# Recognition of a Periweissella cysteine desulfurase by an antibody Fv

The target was a cysteine desulfurase from Periweissella, possibly a single domain of it. Its site combined helices and adjoining loops, with many charged and polar side chains.

Target sequence: MAFDKQVQLLGDTDTYSVHPSIKKYSLMDTGFIQQNSGAYQLMRQLEPNKAFNASFKLKIVFAQDLSGFKMKTVNALGNTVINIFTHKNSEVLTQQFHFYIQELVDREILVKD

Starting Fv: VH: QVQLQESGPGLVKPSETLSLTCTVSGFSVGKYRNHWVRQAPGKGLEWLGVISFFGKTSYNTPFTSRLTISVDTSKNQFSLKLSSVTAADTAVYYCAREDNSGLDHWGQGTLVTVSS VL: EIVLTQSPDFQSVTPKEKVTITCRASQSVSFDLHWYQQKPDQSPKLLIKHASTLLSGIPSRFSGSGSGTDFTLTINSLEAEDAATYYCQQDKDLPFTFGQGTKLEIK

Predicted complex (target, then binder):
């Protein structure tokens, strides 16, 4: 799976791009963790009433050189993509997603197209 | 309106700790990265360090053993402590805010003289 | 650590003339290069961020250009109040670094 400069989640009407001034220290400041591959990964729970391991998750991974990213919303195991926009609990799920994504936009990591 | 103001002693004895506080208004100190920068008399600007969201700090290499930056969100303040000072630490000290890129607001600066 | 080298260190300039100040980075900083003006006995003031974006309230005679390692600050028609020291600064990587400064005087 290749990193892209622009990503749209399943069911989303918004598209997000890598901010042109993205910085490694900004990723670290917002909770990304550098993996053994050198990529930067963020994992966030989307269901605030559940333990992290039992929650649907937002997963974002940036390439080591920050040239692109992957983003998906997944089940608790991380093996199935979830359409949070059509889910029966979409109000809570999308509210949490927008809360996290707005921080990344505000911190010049992503641009909302 | 966004404002930052440095406060603290203007005279510090060698080997003691320089301690400054920046009081901010017009924004929440915990929502921005906040920096300390100094300028020795007649010299250029020298970046000292930053305290980021969630209290994470980063310091310029020469200062990693002597510098502590901290934040008090309840007082809307962040602070600098520089231990074991010498005359080389005599400078004007500025606090400054970063709004994602660049230091967009600065305090007026405070001169700290290190002298016996 | 990314070293920023400005040129010239000092320039004496006649009002209404065009002034060009350069900043060279020791490695690429992409567009993460900012320009500050510091008048005597004052705090630095951010003029331009991201190489070319003027901050609100900055006169349009100021402009910035460049990317990567070579950057330029231009004052198209120098005014007397532009006498100051100008600094470039990078925030691509920690630690943040400043150029050594360029002092402009009015003839």
């Amino acid at each position: 799976m290749a990193f892209d400069k622009q990503v749209q989640l399943l069911g989303d009407t918004d598209t997000y791009s890598v901010h042109p001034s993205i910085k490694k220290y900004s990723l670290m400041d917002t909770g990304f963790i550098q993996q053994n591959s050198g990529a930067y990964q963020l994992m966030r729970q989307l269901e605030p009433n559940k333990a992290f391991n039992a929650s649907f998750k937002l997963k974002i991974v940036f390439a080591q050189d920050l040239s692109g990213f992957k983003m998906k919303t997944v089940n608790a195991l991380g093996n199935t993509v979830i359409n949070i926009f059509t889910h029966k609990n979409s109000e809570v799920l999308t509210q949490q997603f927008h809360f996290y994504i707005q921080e990344l936009v505000d911190r010049e990591i992503l641009v909302k197209d | 309106q966004v404002q930052l103001q440095e406060s603290g002693p203007g005279l510090v004895k060698p080997s003691e700790t320089l301690s400054l506080t920046c009081t901010v208004s017009g924004f929440s100190v915990g929502k921005y990265r906040n920096h300390w920068v100094r300028q020795a008399p007649g010299k250029g600007l020298e970046w000292l360090g930053v305290i980021s969201f969630f209290g994470k700090t980063s310091y310029n290499t020469p200062f990693t053993s002597r510098l502590t930056i901290s934040v008090d969100t309840s007082k809307n303040q962040f602070s600098l402590k520089l231990s074991s000072v010498t005359a080389a630490d005599t400078a004007v000290y500025y606090c400054a805010r970063e709004d994602n890129s660049g230091l967009d607001h600065w305090g007026q600066g405070t001169l700290v003289t290190v002298s016996s | 650590e990314i070293v920023l080298t400005q040129s010239p260190d000092f320039q004496s300039v006649t009002p209404k003339e065009k002034v060009t100040i350069t900043c060279r980075a020791s490695q690429s900083v992409s567009f993460d290069l900012h320009w500050y003006q510091q008048k005597p006995d004052q705090s630095p003031k951010l003029l331009i961020k991201h190489a070319s974006t003027l901050l609100s309230g900055i006169p349009s005679r100021f402009s910035g250009s460049g990317s990567g390692t070579d950057f330029t600050l231009t004052i198209n028609s120098l005014e007397a109040e532009d006498a100051a020291t100008y600094y470039c600064q990078q925030d691509k990587d920690l630690p943040f670094t400043f150029g050594q400064g360029t002092k402009l005087e009015i003839k």

Every structure and binding outcome described here was computed, and none was measured. Binder residues are labelled HC (heavy chain) or LC (light chain), and unlabelled residues belong to the target. Numbering runs sequentially along each chain.

In the starting complex, HC Arg33, LC Leu94 and LC Phe96 lay against Tyr25. HC Arg33 also formed a salt bridge with Asp29, while LC Asp32 and LC Asp91 paired with Lys23. Each mutant was compared with its parent, the best design up to that point.

## HC glutamate 98 to glutamine

Glutamine probably left the binder holding the target more tightly, according to the prediction. HC Glu98 had only grazed Tyr25, whereas the glutamine hydrogen-bonded to it. An amide is similar in size to a carboxylate but is neutral and can donate hydrogen bonds, which may have made it easier to bury beside the tyrosine. This mutant became the parent.

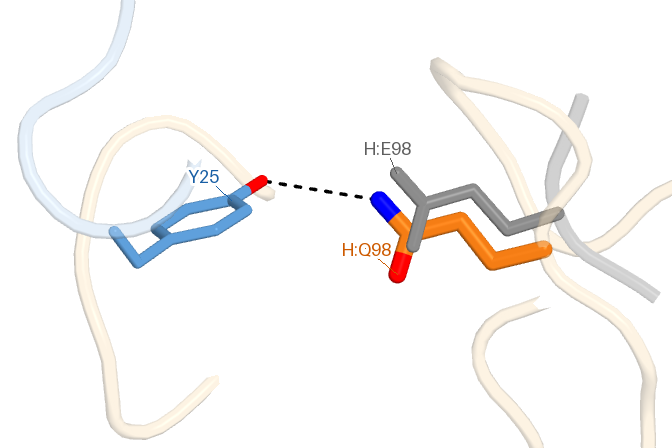
HC glutamate 98 to glutamine beside Tyr25, with the old side chain gray, the new one orange and the target blue. These views use one predicted model apiece and draw its polar contacts as dashes; the text counts only contacts that most of the models share.

## LC leucine 94 to isoleucine

With isoleucine here, the binder was predicted to grip the target about as well as before. Both isomers rested against Tyr25, so the position of the branch apparently mattered little. The parent was kept.

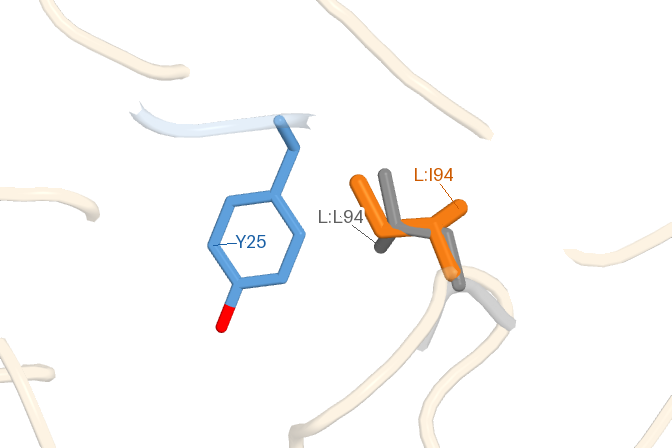
LC leucine 94 to isoleucine beside Tyr25.

## HC lysine 31 to glycine and LC lysine 92 to leucine

Put simply, these mutations made the modelled binder stick less tightly. HC Gly31 replaced a faint contact with Arg107 by a backbone hydrogen bond, and LC Leu92 skimmed Ile22, Lys23 and Tyr25 as the lysine had. These contacts did not explain the decline. Neither mutation was retained.

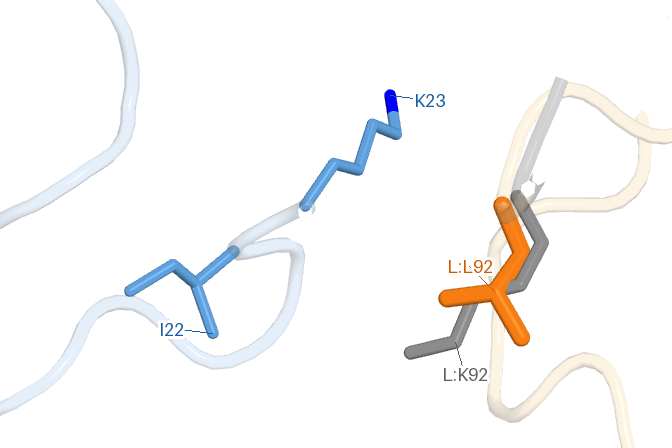
LC lysine 92 to leucine near Ile22 and Lys23.

## HC phenylalanine 53 to glutamine and HC serine 101 to leucine

This pair probably left binding far weaker, as modelled, and was discarded. In the parent, HC Phe53 lay against Asp29 and Arg107, and HC Ser101 hydrogen-bonded to Lys23 and Glu108. The mutant could not be placed reliably on the target. Loss of the ring, the hydroxyl or both may have been responsible.

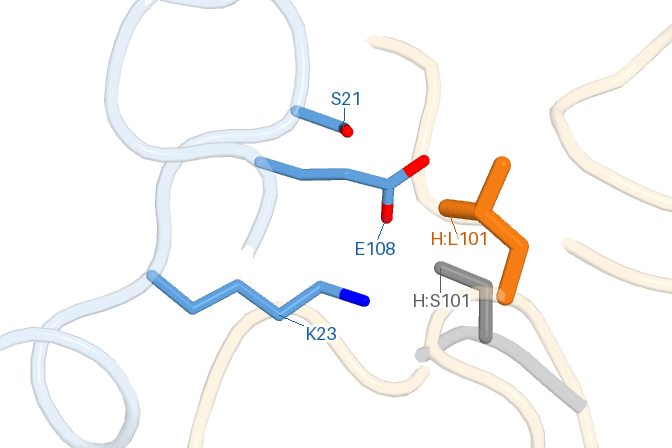
HC serine 101 to leucine near Ser21, Lys23 and Glu108.

## HC lysine 31 to aspartate

With aspartate here, the predicted grip was about the same, and the parent stayed. A marginal contact with Arg107 became a backbone hydrogen bond, and LC Lys92 gained a bond to the Ile22 backbone. Tolerance of a charge reversal suggested that charge mattered little at this position.

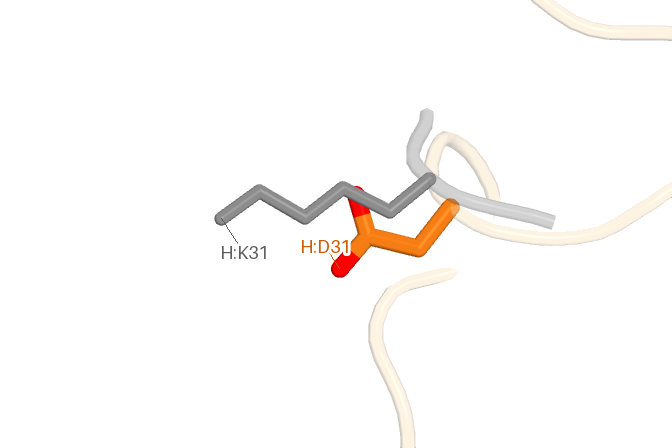
HC lysine 31 to aspartate, with no target residue close enough to draw.

## HC arginine 33 to histidine and HC serine 101 to threonine

In short, this mutant was expected to stick far less tightly. It had no dependable pose and was dropped. HC Arg33 had lain against Tyr25, hydrogen-bonded to Ser26 and paired with Asp29, roles that a shorter, mostly neutral histidine would struggle to combine. Threonine kept a hydroxyl, but its extra methyl might have disturbed the serine's bonds to Lys23 and Glu108.

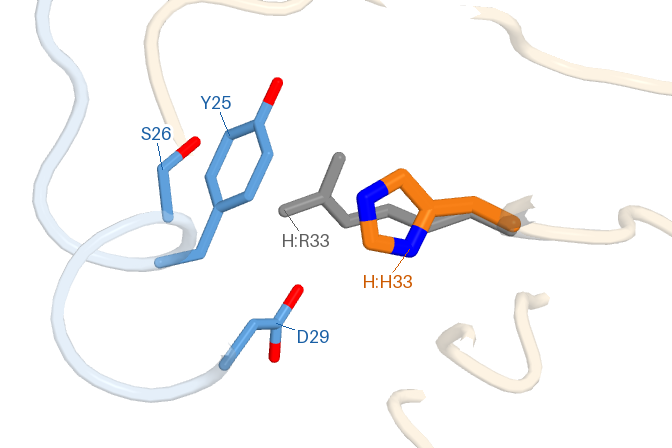
HC arginine 33 to histidine, laid onto the parent's pose beside Tyr25, Ser26 and Asp29.

## HC arginine 33 to leucine and LC aspartate 91 to arginine

Judging by the prediction, these mutations probably left binding much weaker. They removed the side chains behind salt bridges to Asp29 and Lys23, respectively, and LC Arg91 might also have repelled Lys23. No trustworthy arrangement of the complex emerged, and the parent was kept.

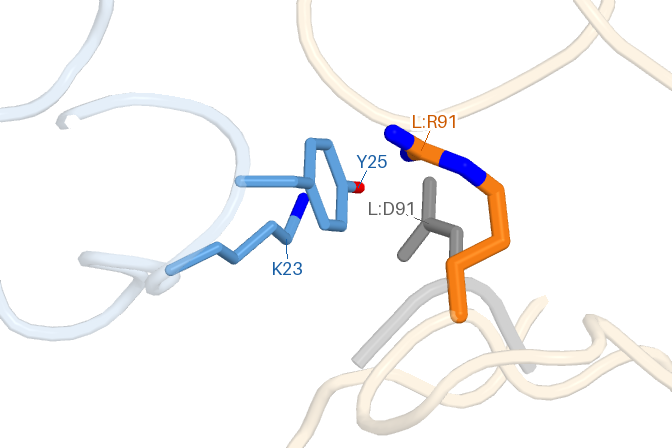
LC aspartate 91 to arginine, laid onto the parent's pose beside Lys23 and Tyr25.

## LC histidine 50 to threonine and LC leucine 94 to isoleucine

With both mutations, the computed grip was little changed, and neither was adopted. LC Thr50 only brushed Ser21, to which the histidine had hydrogen-bonded, while LC Ile94 preserved the packing with Tyr25. The lost bond seemed dispensable.

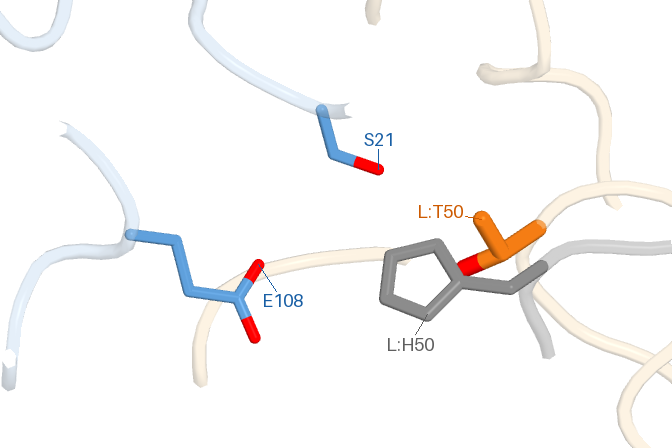
LC histidine 50 to threonine near Ser21 and Glu108.

## HC phenylalanine 54 to tyrosine and LC aspartate 32 to phenylalanine

Put simply, this pair was predicted to make the binder stick more tightly, and both were carried forward. HC Phe54 had rested on Asp29; tyrosine, with its added hydroxyl, instead lay against Glu103 and hydrogen-bonded to it. LC Phe32 still covered Ser21 and Lys23, but gave up the aspartate's hydrogen bond and salt bridge to them.

Elsewhere, HC Asn100 gained a backbone hydrogen bond to Lys23 but left Arg107, and LC Phe31 settled against Ser21. Bonds from HC Ser101 to Glu108 and LC His50 to Ser21 disappeared. The new bonds and aromatic packing apparently outweighed the losses, though neither mutation could be credited alone.

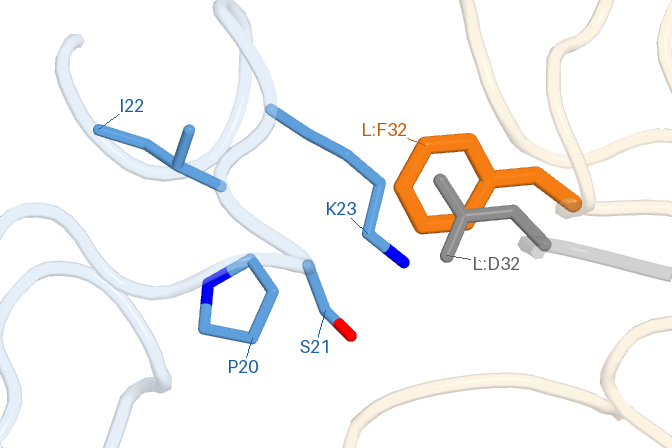
LC aspartate 32 to phenylalanine beside Pro20, Ser21, Ile22 and Lys23.

## LC phenylalanine 31 to glutamine

Glutamine probably left the modelled binder holding just as tightly, and the parent stood. The ring's packing against Ser21 gave way to glancing contacts with Pro20 and Ser21, suggesting that it had contributed little.

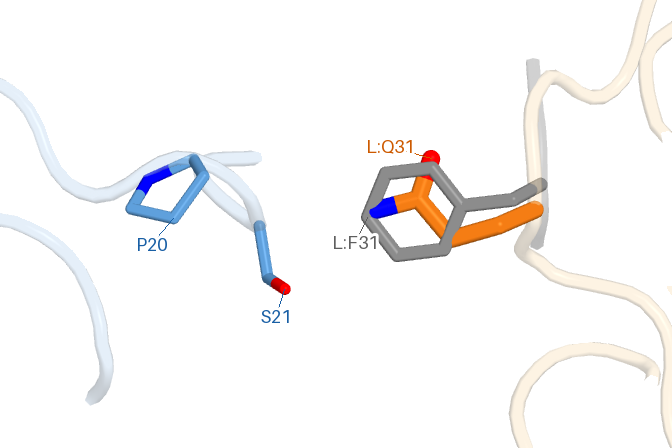
LC phenylalanine 31 to glutamine near Pro20 and Ser21.

## LC phenylalanine 31 to lysine

With lysine, the expected grip was again about the same. It too merely skirted Pro20 and Ser21, consistent with a peripheral position that accepted aromatic, polar or positive side chains. The phenylalanine stayed.

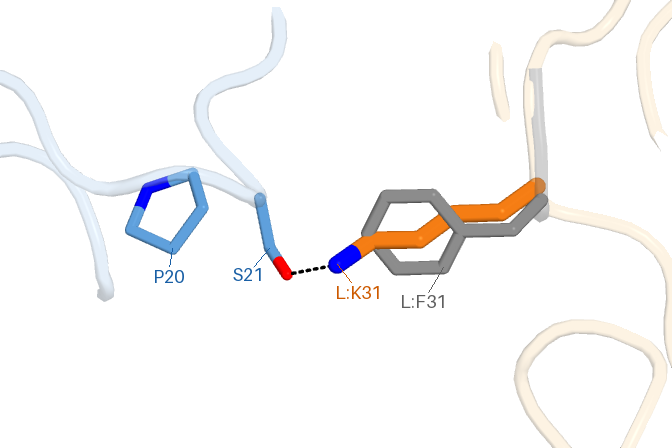
LC phenylalanine 31 to lysine near Pro20 and Ser21.

## HC lysine 56 to tryptophan

In plain terms, tryptophan made the binder stick more tightly in the prediction. The lysine had scarcely reached Met28 and Asp29, whereas the indole packed against both. A broad, rigid ring suits methionine's nonpolar, polarizable side chain and plausibly buried more of this helical surface. This mutant became the parent.

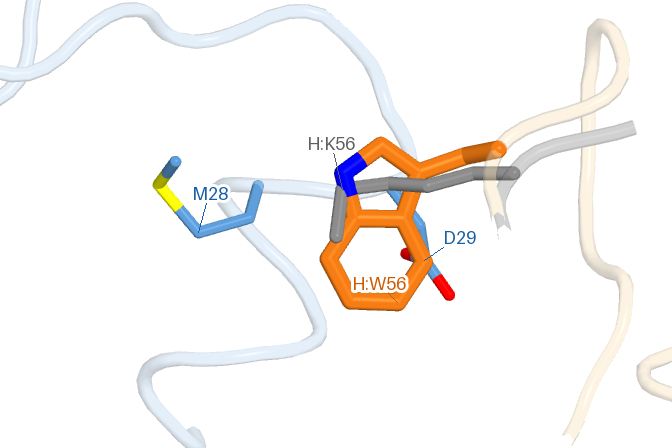
HC lysine 56 to tryptophan beside Met28 and Asp29.

## HC phenylalanine 53 to leucine and LC phenylalanine 32 to threonine

These mutations probably left binding far looser, as computed, and were discarded. HC Leu53 retained the ring's contact with Asp29 but lost Thr30 and Arg107; LC Thr32 still met Ser21 and Lys23. HC Tyr54 exchanged its Glu103 bond for one to the Asp29 backbone, and HC Arg33 came near the like charge of Arg107. The damage seemed centred on the heavy chain, although either mutation could have contributed.

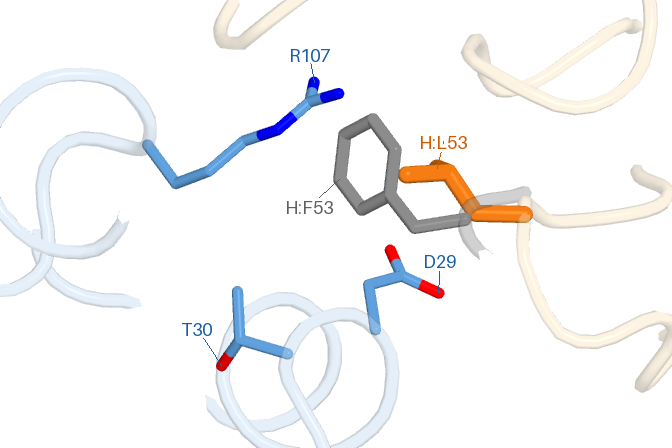
HC phenylalanine 53 to leucine beside Asp29, Thr30 and Arg107.

## HC tyrosine 54 to histidine and LC aspartate 93 to histidine

With these histidines, the binder was predicted to grip worse, so the parent remained. HC His54 lost the tyrosine's hydrogen bond and packing with Glu103, perhaps through shorter reach. LC His93 lost only a fleeting contact with Tyr25, making the HC mutation the likelier, though unproven, cause.

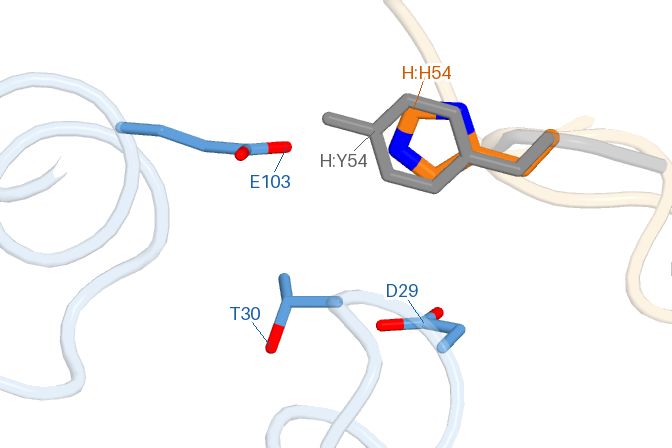
HC tyrosine 54 to histidine near Asp29, Thr30 and Glu103.

## HC asparagine 100 to glutamine

Simply stated, glutamine made the modelled binder stick less tightly, and it was not kept. The bond to the Asp106 backbone and the packing against Glu108 survived, but the backbone hydrogen bond to Lys23 did not. The extra methylene may have displaced the binder's loop.

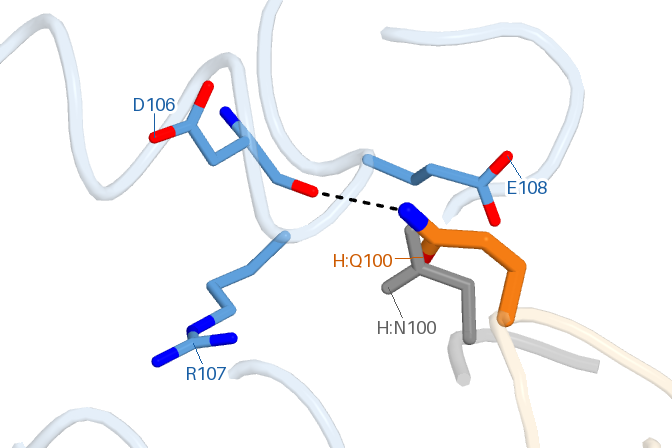
HC asparagine 100 to glutamine beside Asp106, Arg107 and Glu108.

## HC phenylalanine 53 to tyrosine and HC glutamine 98 to arginine

This pair probably left binding much weaker, by prediction, and was dropped. The pose shifted, and HC Tyr53 hydrogen-bonded to Arg44 instead of covering Asp29, Thr30 and Arg107. HC Arg98 traded the Tyr25 bond for a salt bridge with Asp29, but sat near the positive Arg107. HC Arg33 left Tyr25 and Ser26 and paired with Glu103. The new salt bridges apparently could not repay the disrupted network.

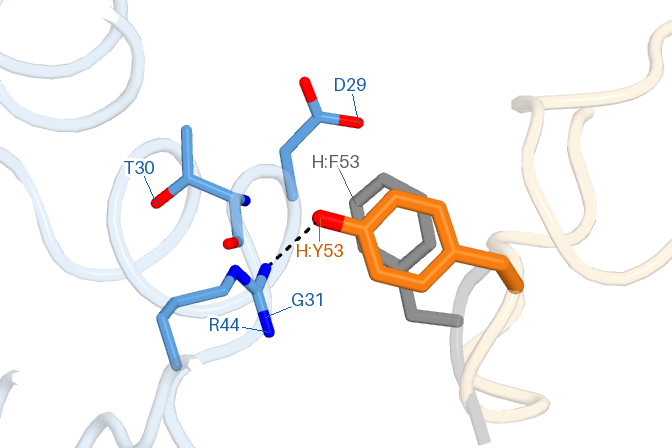
HC phenylalanine 53 to tyrosine near Asp29, Thr30, Gly31 and Arg44, with the parent laid onto the mutant's pose.

## LC leucine 94 to isoleucine in a different parent

With isoleucine in this background, the predicted grip was once more about the same. Either side chain lay against Tyr25, and leucine was retained.

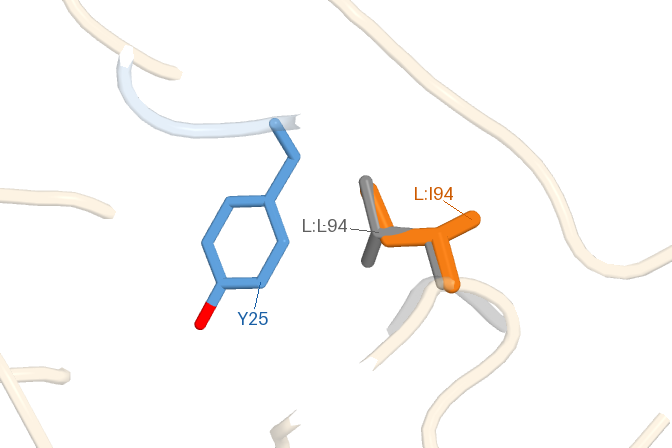
LC leucine 94 to isoleucine next to Tyr25.

## What the predictions favored

The best design combined HC glutamate 98 to glutamine, HC phenylalanine 54 to tyrosine, HC lysine 56 to tryptophan and LC aspartate 32 to phenylalanine. It was predicted to bind far better than the starting Fv, through a confidently modelled interface.

Final Fv: VH: QVQLQESGPGLVKPSETLSLTCTVSGFSVGKYRNHWVRQAPGKGLEWLGVISFYGWTSYNTPFTSRLTISVDTSKNQFSLKLSSVTAADTAVYYCARQDNSGLDHWGQGTLVTVSS VL: EIVLTQSPDFQSVTPKEKVTITCRASQSVSFFLHWYQQKPDQSPKLLIKHASTLLSGIPSRFSGSGSGTDFTLTINSLEAEDAATYYCQQDKDLPFTFGQGTKLEIK

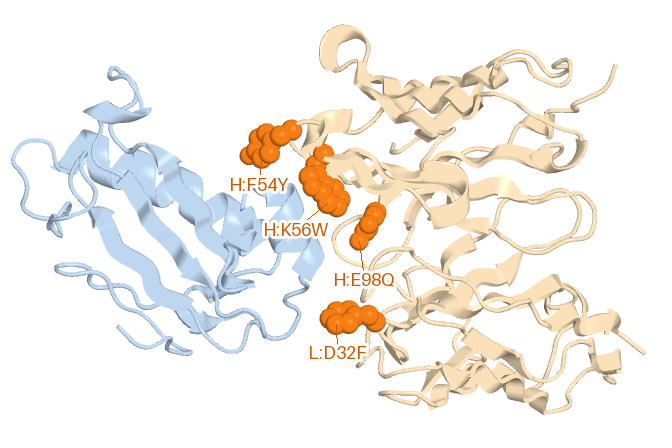
The final complex, with the target pale blue, the binder pale orange and the side chains that differ from the start as orange spheres.

The predictions favored a precise polar core bordered by aromatic rings. Around Tyr25 and Asp29, this meant the long cation of HC Arg33, the hydroxyl of HC Ser52, the neutral amide of HC Gln98, and nonpolar packing from LC Phe96 and leucine or isoleucine at LC 94. Lys23 was held by the acidic LC Asp91 and the compact, polar HC Asn100 and HC Ser101. Among the rings, HC Phe53 covered Asp29, Thr30 and Arg107, HC Tyr54 bonded to Glu103, HC Trp56 covered Met28, and LC Phe32 lay over Ser21 and Lys23.

LC 31 and LC 50 tolerated the substitutions tried, and HC 31 accepted aspartate. The predictions disfavored lengthening HC Asn100. On the evidence of paired mutations only, they also argued against removing the salt bridges of HC Arg33 and LC Asp91, enlarging HC Ser101, placing arginine at HC 98, or replacing the rings of HC Phe53, HC Tyr54 and LC Phe32.